Interviewer: The target is a DUF2622 domain-containing protein from Morganellaceae: MANYLVRVEIYDASYKEYDELHERMLRLGFYRRITSSDGKNHNLPDGTYFGTSDWEKTTILSRVMNASKPLSKREPAVFVGVLADWAASLYQSN

The starting design is a 73-residue minibinder: SKEEAKLLKGFIDRVGAYENAAPKMTKKEADKAIADQKKAADKLKKKFPKKAKEVSDLYNHMVFEVEYEVAKQ

The two are predicted to dock like this:
């Protein structure tokens, strides 16, 4: 079980494709927000997702590529990082 | 290993293909995809026992997604 930060960029997409991307990422267990140690939720920048998973980073990469590819006019860009610690300046979620 | 990673990626990509096709599948097509991928999952788990949990999790997620998309139609 590890914490992951995933950055996804899809190309030549409308807001409909971005909404679908968010839904697909959510069903994979990746959220557009991150929870700090004090329990408060913060909005991640666009195209950035956080999740806790037992999957290996290369498995997450392949899954996210497969989910995002139909939503993009050309090959998506996907970055997967294990998140050990972090610092951020982010807006708090409502 | 490199061979293990390649076979696992092939399995993952087939899962993704079925999930992406699911919105347009009939019930029969979905049942066949689920059955076919179960056979592939069982074979891969025997070949790479250390990956058995991950393969099972991927298969189960595919079943959920395919059934969800077909039911949503």
């Amino acid at each position: 079980m590890a914490n992951y930060l995933v950055r996804v960029e899809i190309y030549d997409a409308s807001y409909k494709e971005y909404d679908e991307l968010h839904e697909r990422m959510l069903r994979l267990g990746f959220y557009r927000r991150i929870t700090s140690s004090d329990g408060k939720n913060h909005n991640l920048p666009d195209g950035t997702y956080f999740g806790t998973s037992d999957w290996e980073k290369t498995t997450i990469l392949s899954r996210v590529m497969n989910a995002s590819k139909p939503l993009s006019k050309r090959e998506p860009a996907v970055f997967v990082g294990v998140l050990a610690d972090w610092a951020a300046s982010l807006y708090q979620s409502n | 290993s490199k061979e293990e990673a390649k076979l696992l990626k092939g399995f993952i990509d087939r899962v993704g293909a079925y999930e992406n096709a699911a919105p347009k599948m009939t019930k029969k097509e979905a049942d066949k995809a689920i059955a076919d991928q179960k056979k592939a999952a069982d074979k891969l788990k025997k070949k790479f026992p250390k990956k058995a949990k991950e393969v099972s999790d991927l298969y189960n997620h595919m079943v959920f997604e395919v059934e969800y998309e077909v039911a949503k139609q």

How does it sit?

Designer: Every structure and outcome here is computed, not measured. The binder's first helix lies against target Thr59, Ser62, Arg63 and Asn66, reaching Arg24 and Pro70. Its third helix runs from the target's Asp54 and Trp55 loop past Thr59 and Arg63 to Arg27.

Interviewer: The first trial is E54Q. Binder Glu54 packs against and hydrogen-bonds to target Thr59. True or false: the variant binds less tightly.

Designer: False; predicted binding is roughly equal. Gln54 keeps both contacts and adds packing on target Trp55, so the negative charge seems dispensable. The starting design stays.

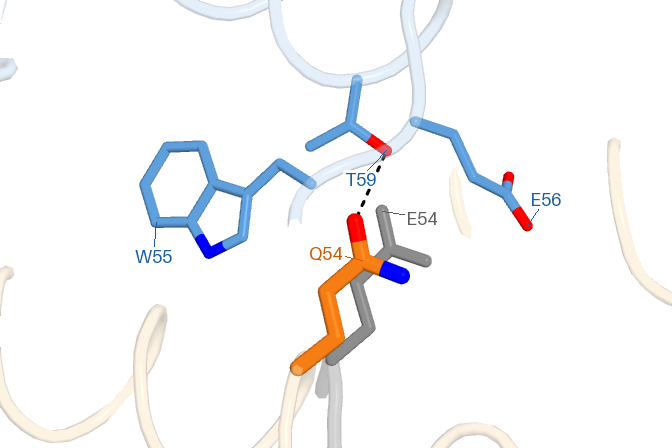
E54Q beside target Trp55, Glu56 and Thr59, with the old side chain gray, the new one orange and target residues blue. Here and below, any dashes link polar atoms that lie close in one sampled model; a bond that most other predictions lack is treated as absent in the text.

Interviewer: Binder Gly16, in the first helix, grazes target Arg63 and Asn66. What does G16A do?

Designer: It impairs predicted binding, and no reliable pose emerges. Perhaps a methyl group sits poorly among these polar residues, having no hydrogen bond to offer.

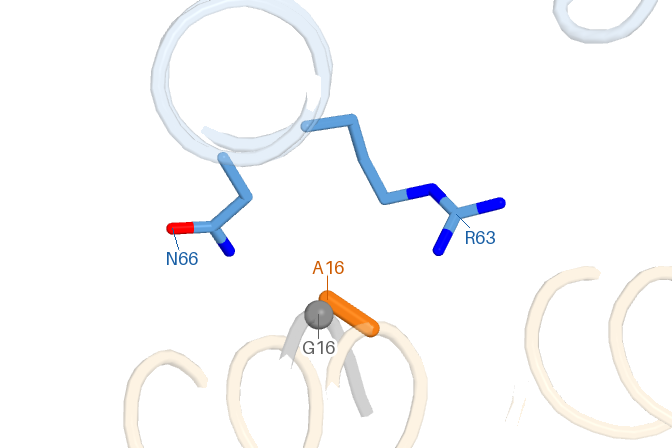
G16A beside target Arg63 and Asn66.

Interviewer: Binder Lys9, on the same helix, only brushes target Ser62. Is K9Y a gain or a loss?

Designer: A predicted loss, with the binder's placement uncertain. So faint an original contact doesn't explain it.

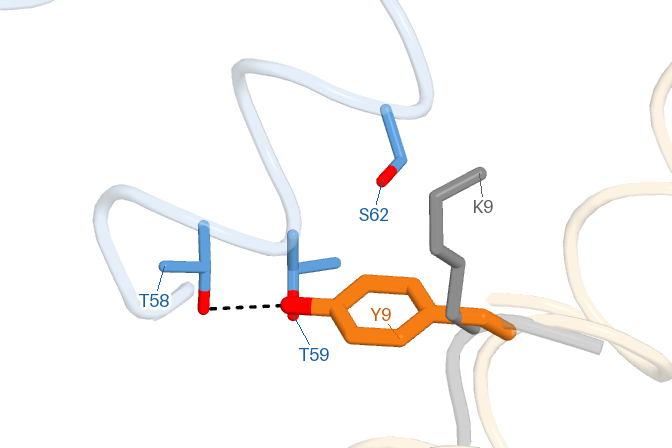
K9Y beside target Thr58, Thr59 and Ser62.

Interviewer: E54Y puts a ring where binder Glu54 bonds to target Thr59. Does it hold on as well?

Designer: No, it is predicted to hold less well, and has no dependable pose. Since glutamine is tolerated, the ring may be too bulky or rigid.

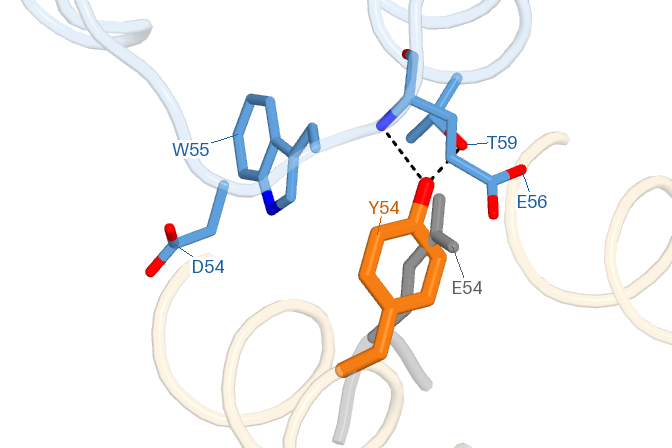
E54Y beside target Asp54, Trp55, Glu56 and Thr59.

Interviewer: Binder Ile12 rests against target Thr59, Ser62 and Arg63, with a backbone hydrogen bond to Asn66. How would you classify I12L?

Designer: Affinity-reducing, by prediction, with no convincing pose. Leucine is just as large and hydrophobic but branches farther out, so shape probably matters.

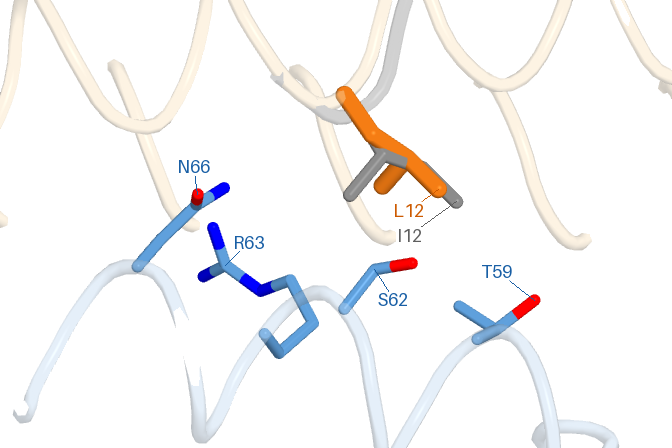
I12L beside target Thr59, Ser62, Arg63 and Asn66.

Interviewer: Binder Lys53, in the third helix, forms a salt bridge with target Asp54. True or false: K53L weakens binding.

Designer: False; predicted binding is about level. Leu53 makes no lasting contact, so that bridge apparently contributes little. The mutation isn't kept.

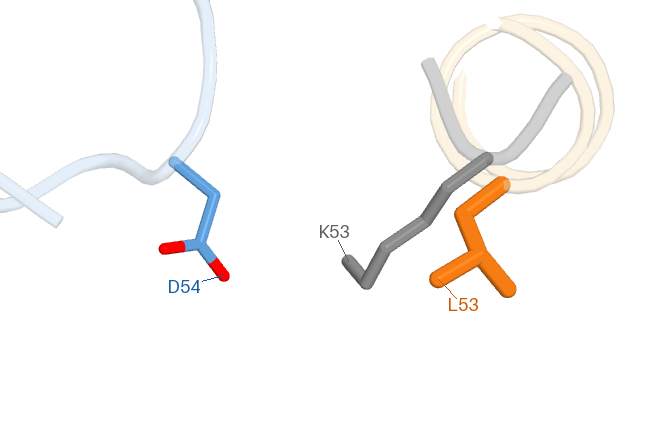
K53L beside target Asp54.

Interviewer: Binder Tyr18, in the first helix, has no regular contact with the target. Explain the effect of Y18L.

Designer: It leaves predicted binding essentially unchanged and isn't adopted. Leu18 also stays clear of the target. Elsewhere, binder Glu69 nears target Glu20, a meeting of like charges with no evident cost.

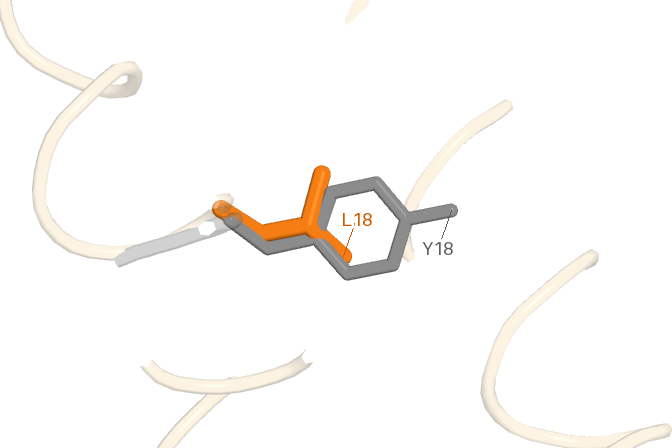
Y18L, with no target residue near enough to draw.

Interviewer: Binder His61, in the third helix, hydrogen-bonds to target Arg63 and the backbone of Arg27. Gain or loss for H61F?

Designer: A predicted wash, so histidine stays. Phe61 packs against target Arg27, Leu28 and Arg63, while binder Lys53 loses its salt bridge. The packing may make up for the missing hydrogen bonds.

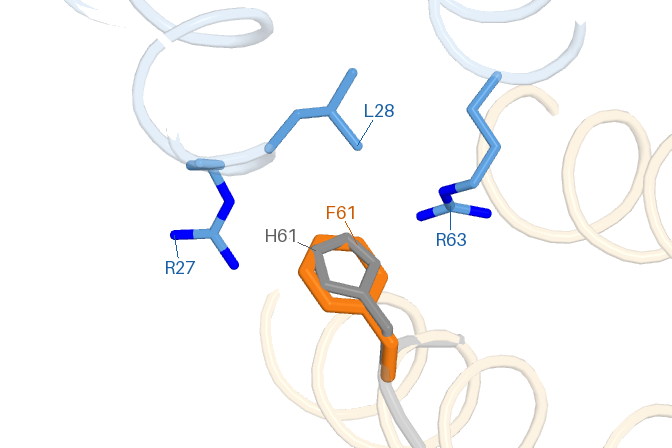
H61F beside target Arg27, Leu28 and Arg63.

Interviewer: Binder Glu29, in the second helix, makes no consistent target contact. Does E29Q hold on as well?

Designer: Yes, about as well in the prediction. Gln29 is likewise away from the interface, which probably explains it. The starting design remains the best design so far.

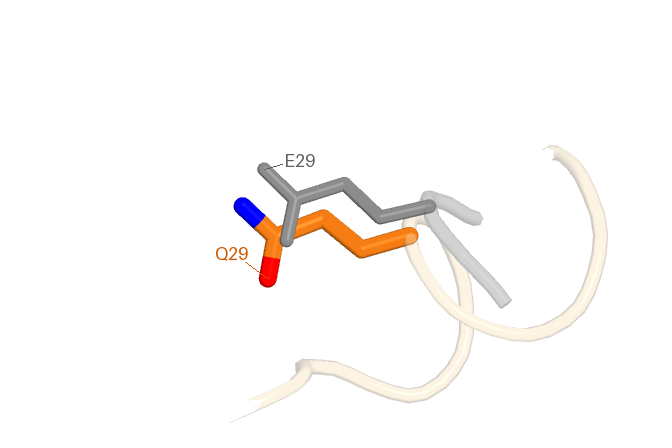
E29Q, with no target residue within drawing range.

Interviewer: Binder Glu65, in the third helix, lies against target Arg27 and forms a salt bridge with it. Classify E65W.

Designer: Strongly affinity-enhancing, as predicted, and now the best design so far. Trp65 packs against target Arg24, Arg27 and Leu28. Binder His61 gains packing on target Trp55 and binder Tyr68 on Arg27, though binder Lys72 approaches that arginine's like charge. Arginine stems and leucine offer nonpolar surface, and covering it with a broad ring probably outweighs the salt bridge.

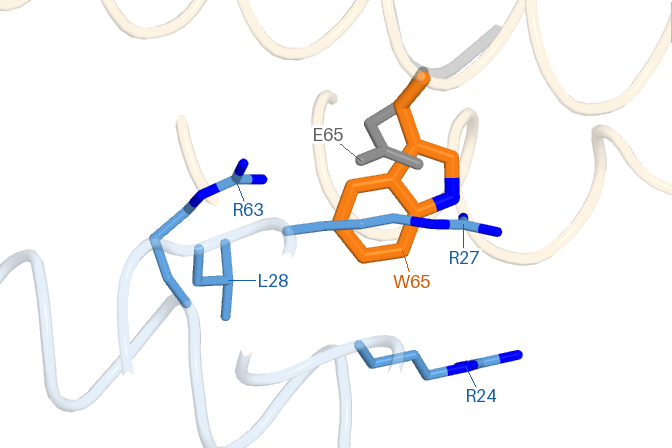
E65W beside target Arg24, Arg27, Leu28 and Arg63.

Interviewer: Binder Tyr68 now leans on target Arg27. True or false: Y68R binds less tightly than the best design so far.

Designer: True, far less tightly in the prediction. Arg68 finds no stable partner, and binder Trp65 slips off target Leu28. A positive charge may suit the neighborhood of Arg27 much less than a ring does.

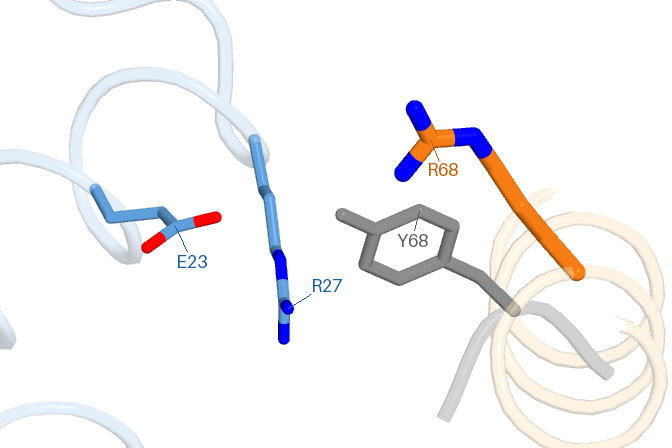
Y68R beside target Glu23 and Arg27.

Interviewer: Binder Asn20, in the first helix, hydrogen-bonds to target Arg24 and the backbone of Asn66, and touches Pro70. What does N20L do?

Designer: It severely impairs predicted binding, leaving no trustworthy pose. Leucine is similar in size but its side chain cannot hydrogen-bond, which is the likely trouble.

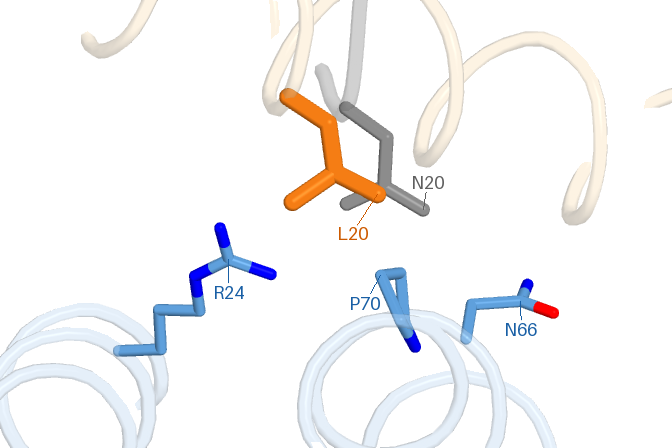
N20L beside target Arg24, Asn66 and Pro70.

Interviewer: E54K reverses the charge of binder Glu54, the partner of target Thr59. Gain or loss?

Designer: A large predicted loss, with no settled pose. Of the residues tried, only glutamate and glutamine suit this spot. Both can accept a hydrogen bond and have similar shapes, whereas lysine's side chain only donates.

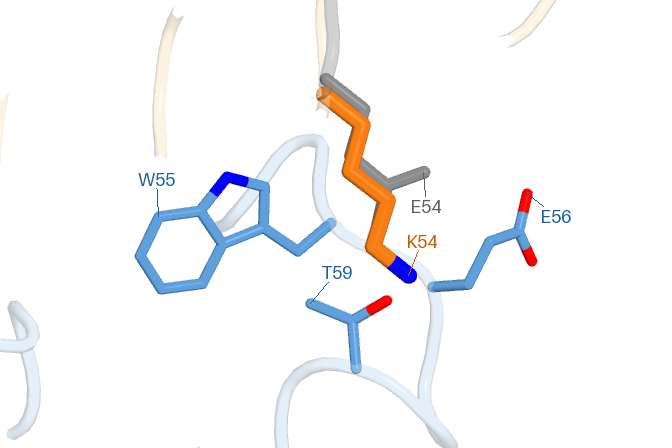
E54K laid onto the earlier pose, beside target Trp55, Glu56 and Thr59.

Interviewer: Binder Lys72, near the end of the third helix, pairs with target Glu23 but lies close to positive Arg27. Does K72Q hold on as well?

Designer: Yes, about equally in the prediction, and it isn't kept. Gln72 has no steady partner, so losing an attraction and a repulsion may cancel. Binder Trp65 also loses packing on target Arg24 and Leu28, and binder Tyr68 on Arg27, so those contacts alone don't decide the outcome.

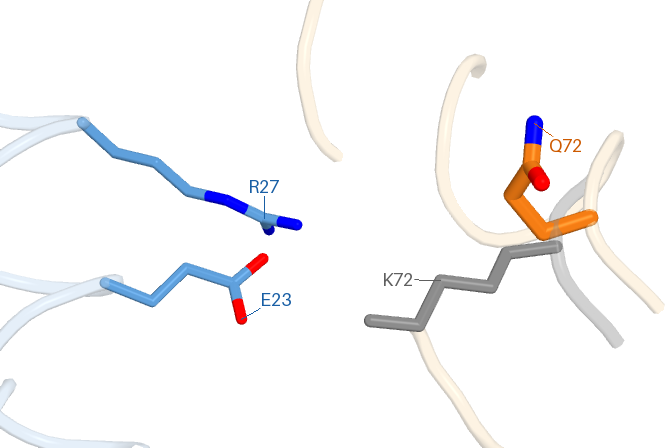
K72Q beside target Glu23 and Arg27.

Interviewer: Binder Gly16 still barely meets target Arg63 and Asn66. Classify G16N.

Designer: Predicted to be affinity-enhancing, and it joins E65W in the best design so far. Asn16 hydrogen-bonds to target Ser62 and Arg63 and packs against Asn66. Nearby, binder Asn20 gains a bond to Asn66 as binder Asp13 loses one, and binder Ile12 leaves Ser62 and Arg63. Given alanine's result, the site seems to have room for a side chain that can bond to its polar surroundings.

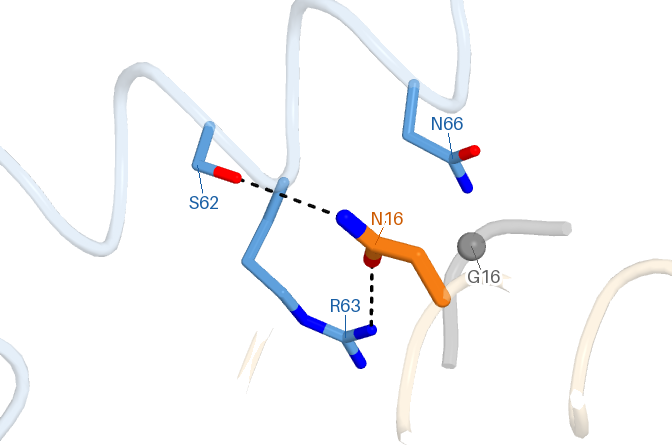
G16N beside target Ser62, Arg63 and Asn66.

Interviewer: In this design, binder Tyr68 only skims target Arg27. True or false: Y68R weakens binding here.

Designer: True, predicted binding is far weaker. Arg68 does form a salt bridge with target Glu23, but binder Glu69 loses its bridge to target Arg27 and binder His61 leaves target Trp55. Despite some new packing along the third helix, arginine may again be disturbing the arrangement around Arg27.

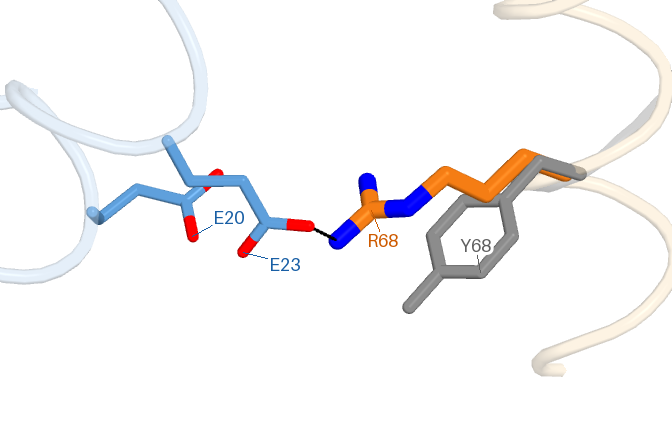
Y68R beside target Glu20 and Glu23, with the old binder laid onto the new pose.

Interviewer: Binder Ile12 now packs only against target Thr59. Explain what I12R does.

Designer: It sharply impairs predicted binding, and no pose is credible. A long, positive side chain near target Arg63 may be unwelcome. As leucine also fares worse, isoleucine's compact shape probably counts too.

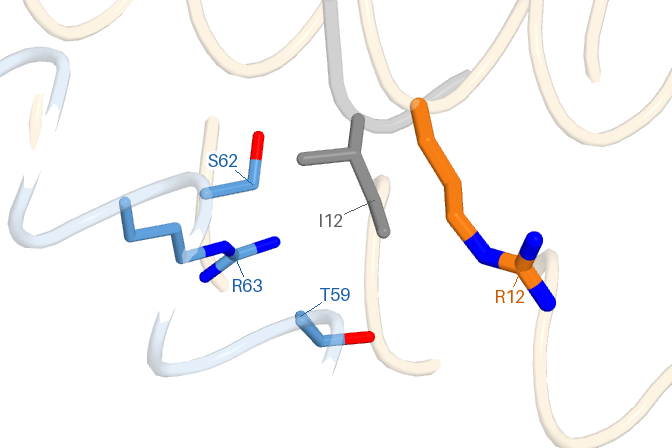
I12R beside target Thr59, Ser62 and Arg63.

Interviewer: Binder Lys51, in the third helix, has a salt bridge with target Glu56. Is K51Y a gain or a loss?

Designer: A heavy predicted loss, without a reliable pose. Tyrosine cannot supply the charge, though its bulk could equally be responsible.

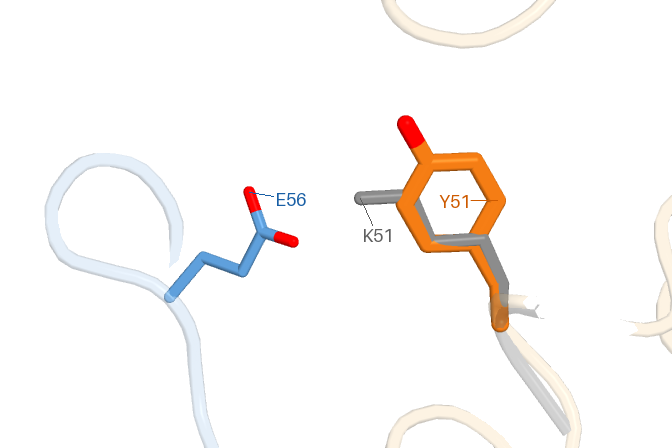
K51Y laid onto the earlier pose, beside target Glu56.

Interviewer: Binder His61 bonds to target Arg63 and the Arg27 backbone, and rests on Trp55. Does H61N hold on as well?

Designer: Yes, and it is predicted to hold even better, so it is kept. Asn61 preserves all three contacts. Binder Leu58 gains packing on target Arg63, and binder Trp65 on target Arg24 and Leu28, while binder Glu54 stops packing on target Glu56. The smaller polar residue may let its neighbors settle closer.

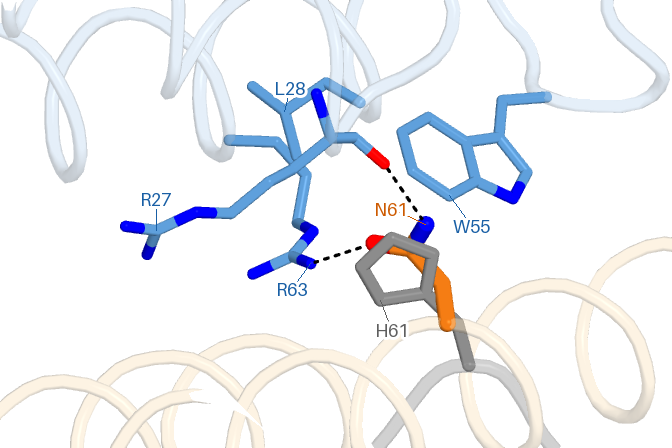
H61N beside target Arg27, Leu28, Trp55 and Arg63.

Interviewer: Which design is best overall?

Designer: The one carrying G16N, H61N and E65W. Its modelled interface is confident, and it is predicted to bind far better than the starting design.

Its sequence is: SKEEAKLLKGFIDRVNAYENAAPKMTKKEADKAIADQKKAADKLKKKFPKKAKEVSDLYNNMVFWVEYEVAKQ

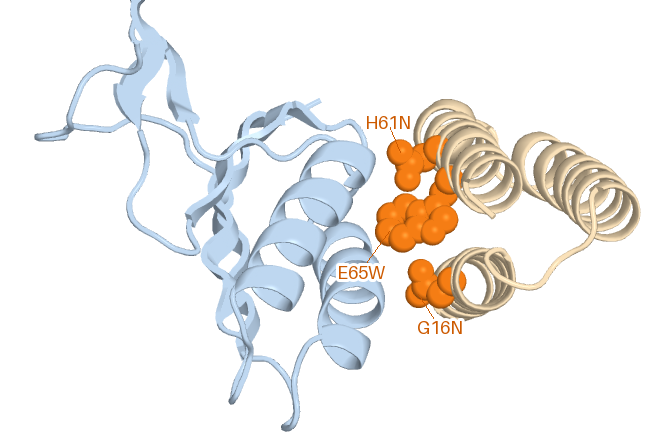
The final complex, with the target pale blue, the binder pale orange and side chains that differ from the start as orange spheres.

Interviewer: What does this target want from a binder?

Designer: The predictions favor a broad aromatic at binder position 65, over target Arg24, Arg27 and Leu28, with binder Phe64, Tyr68 and Glu69 also around Arg27. They favor small hydrogen-bonding side chains, specifically asparagines, at binder positions 16, 20 and 61, serving target Ser62, Arg63, Asn66 and the Arg27 backbone. Around target Thr59, they favor isoleucine at binder position 12 and glutamate or glutamine at 54. Binder Leu58 packs alongside and Glu19 pairs with target Arg63, though neither is tested. Lysine is preferred to tyrosine at binder positions 9 and 51.

They disfavor arginine at binder positions 12 and 68, leucine at 12 and 20, alanine at 16, and lysine or tyrosine at 54. Salt bridges deserve individual judgment: those from binder positions 53 and 72 appear dispensable, and the largest predicted gain comes from trading one for aromatic packing.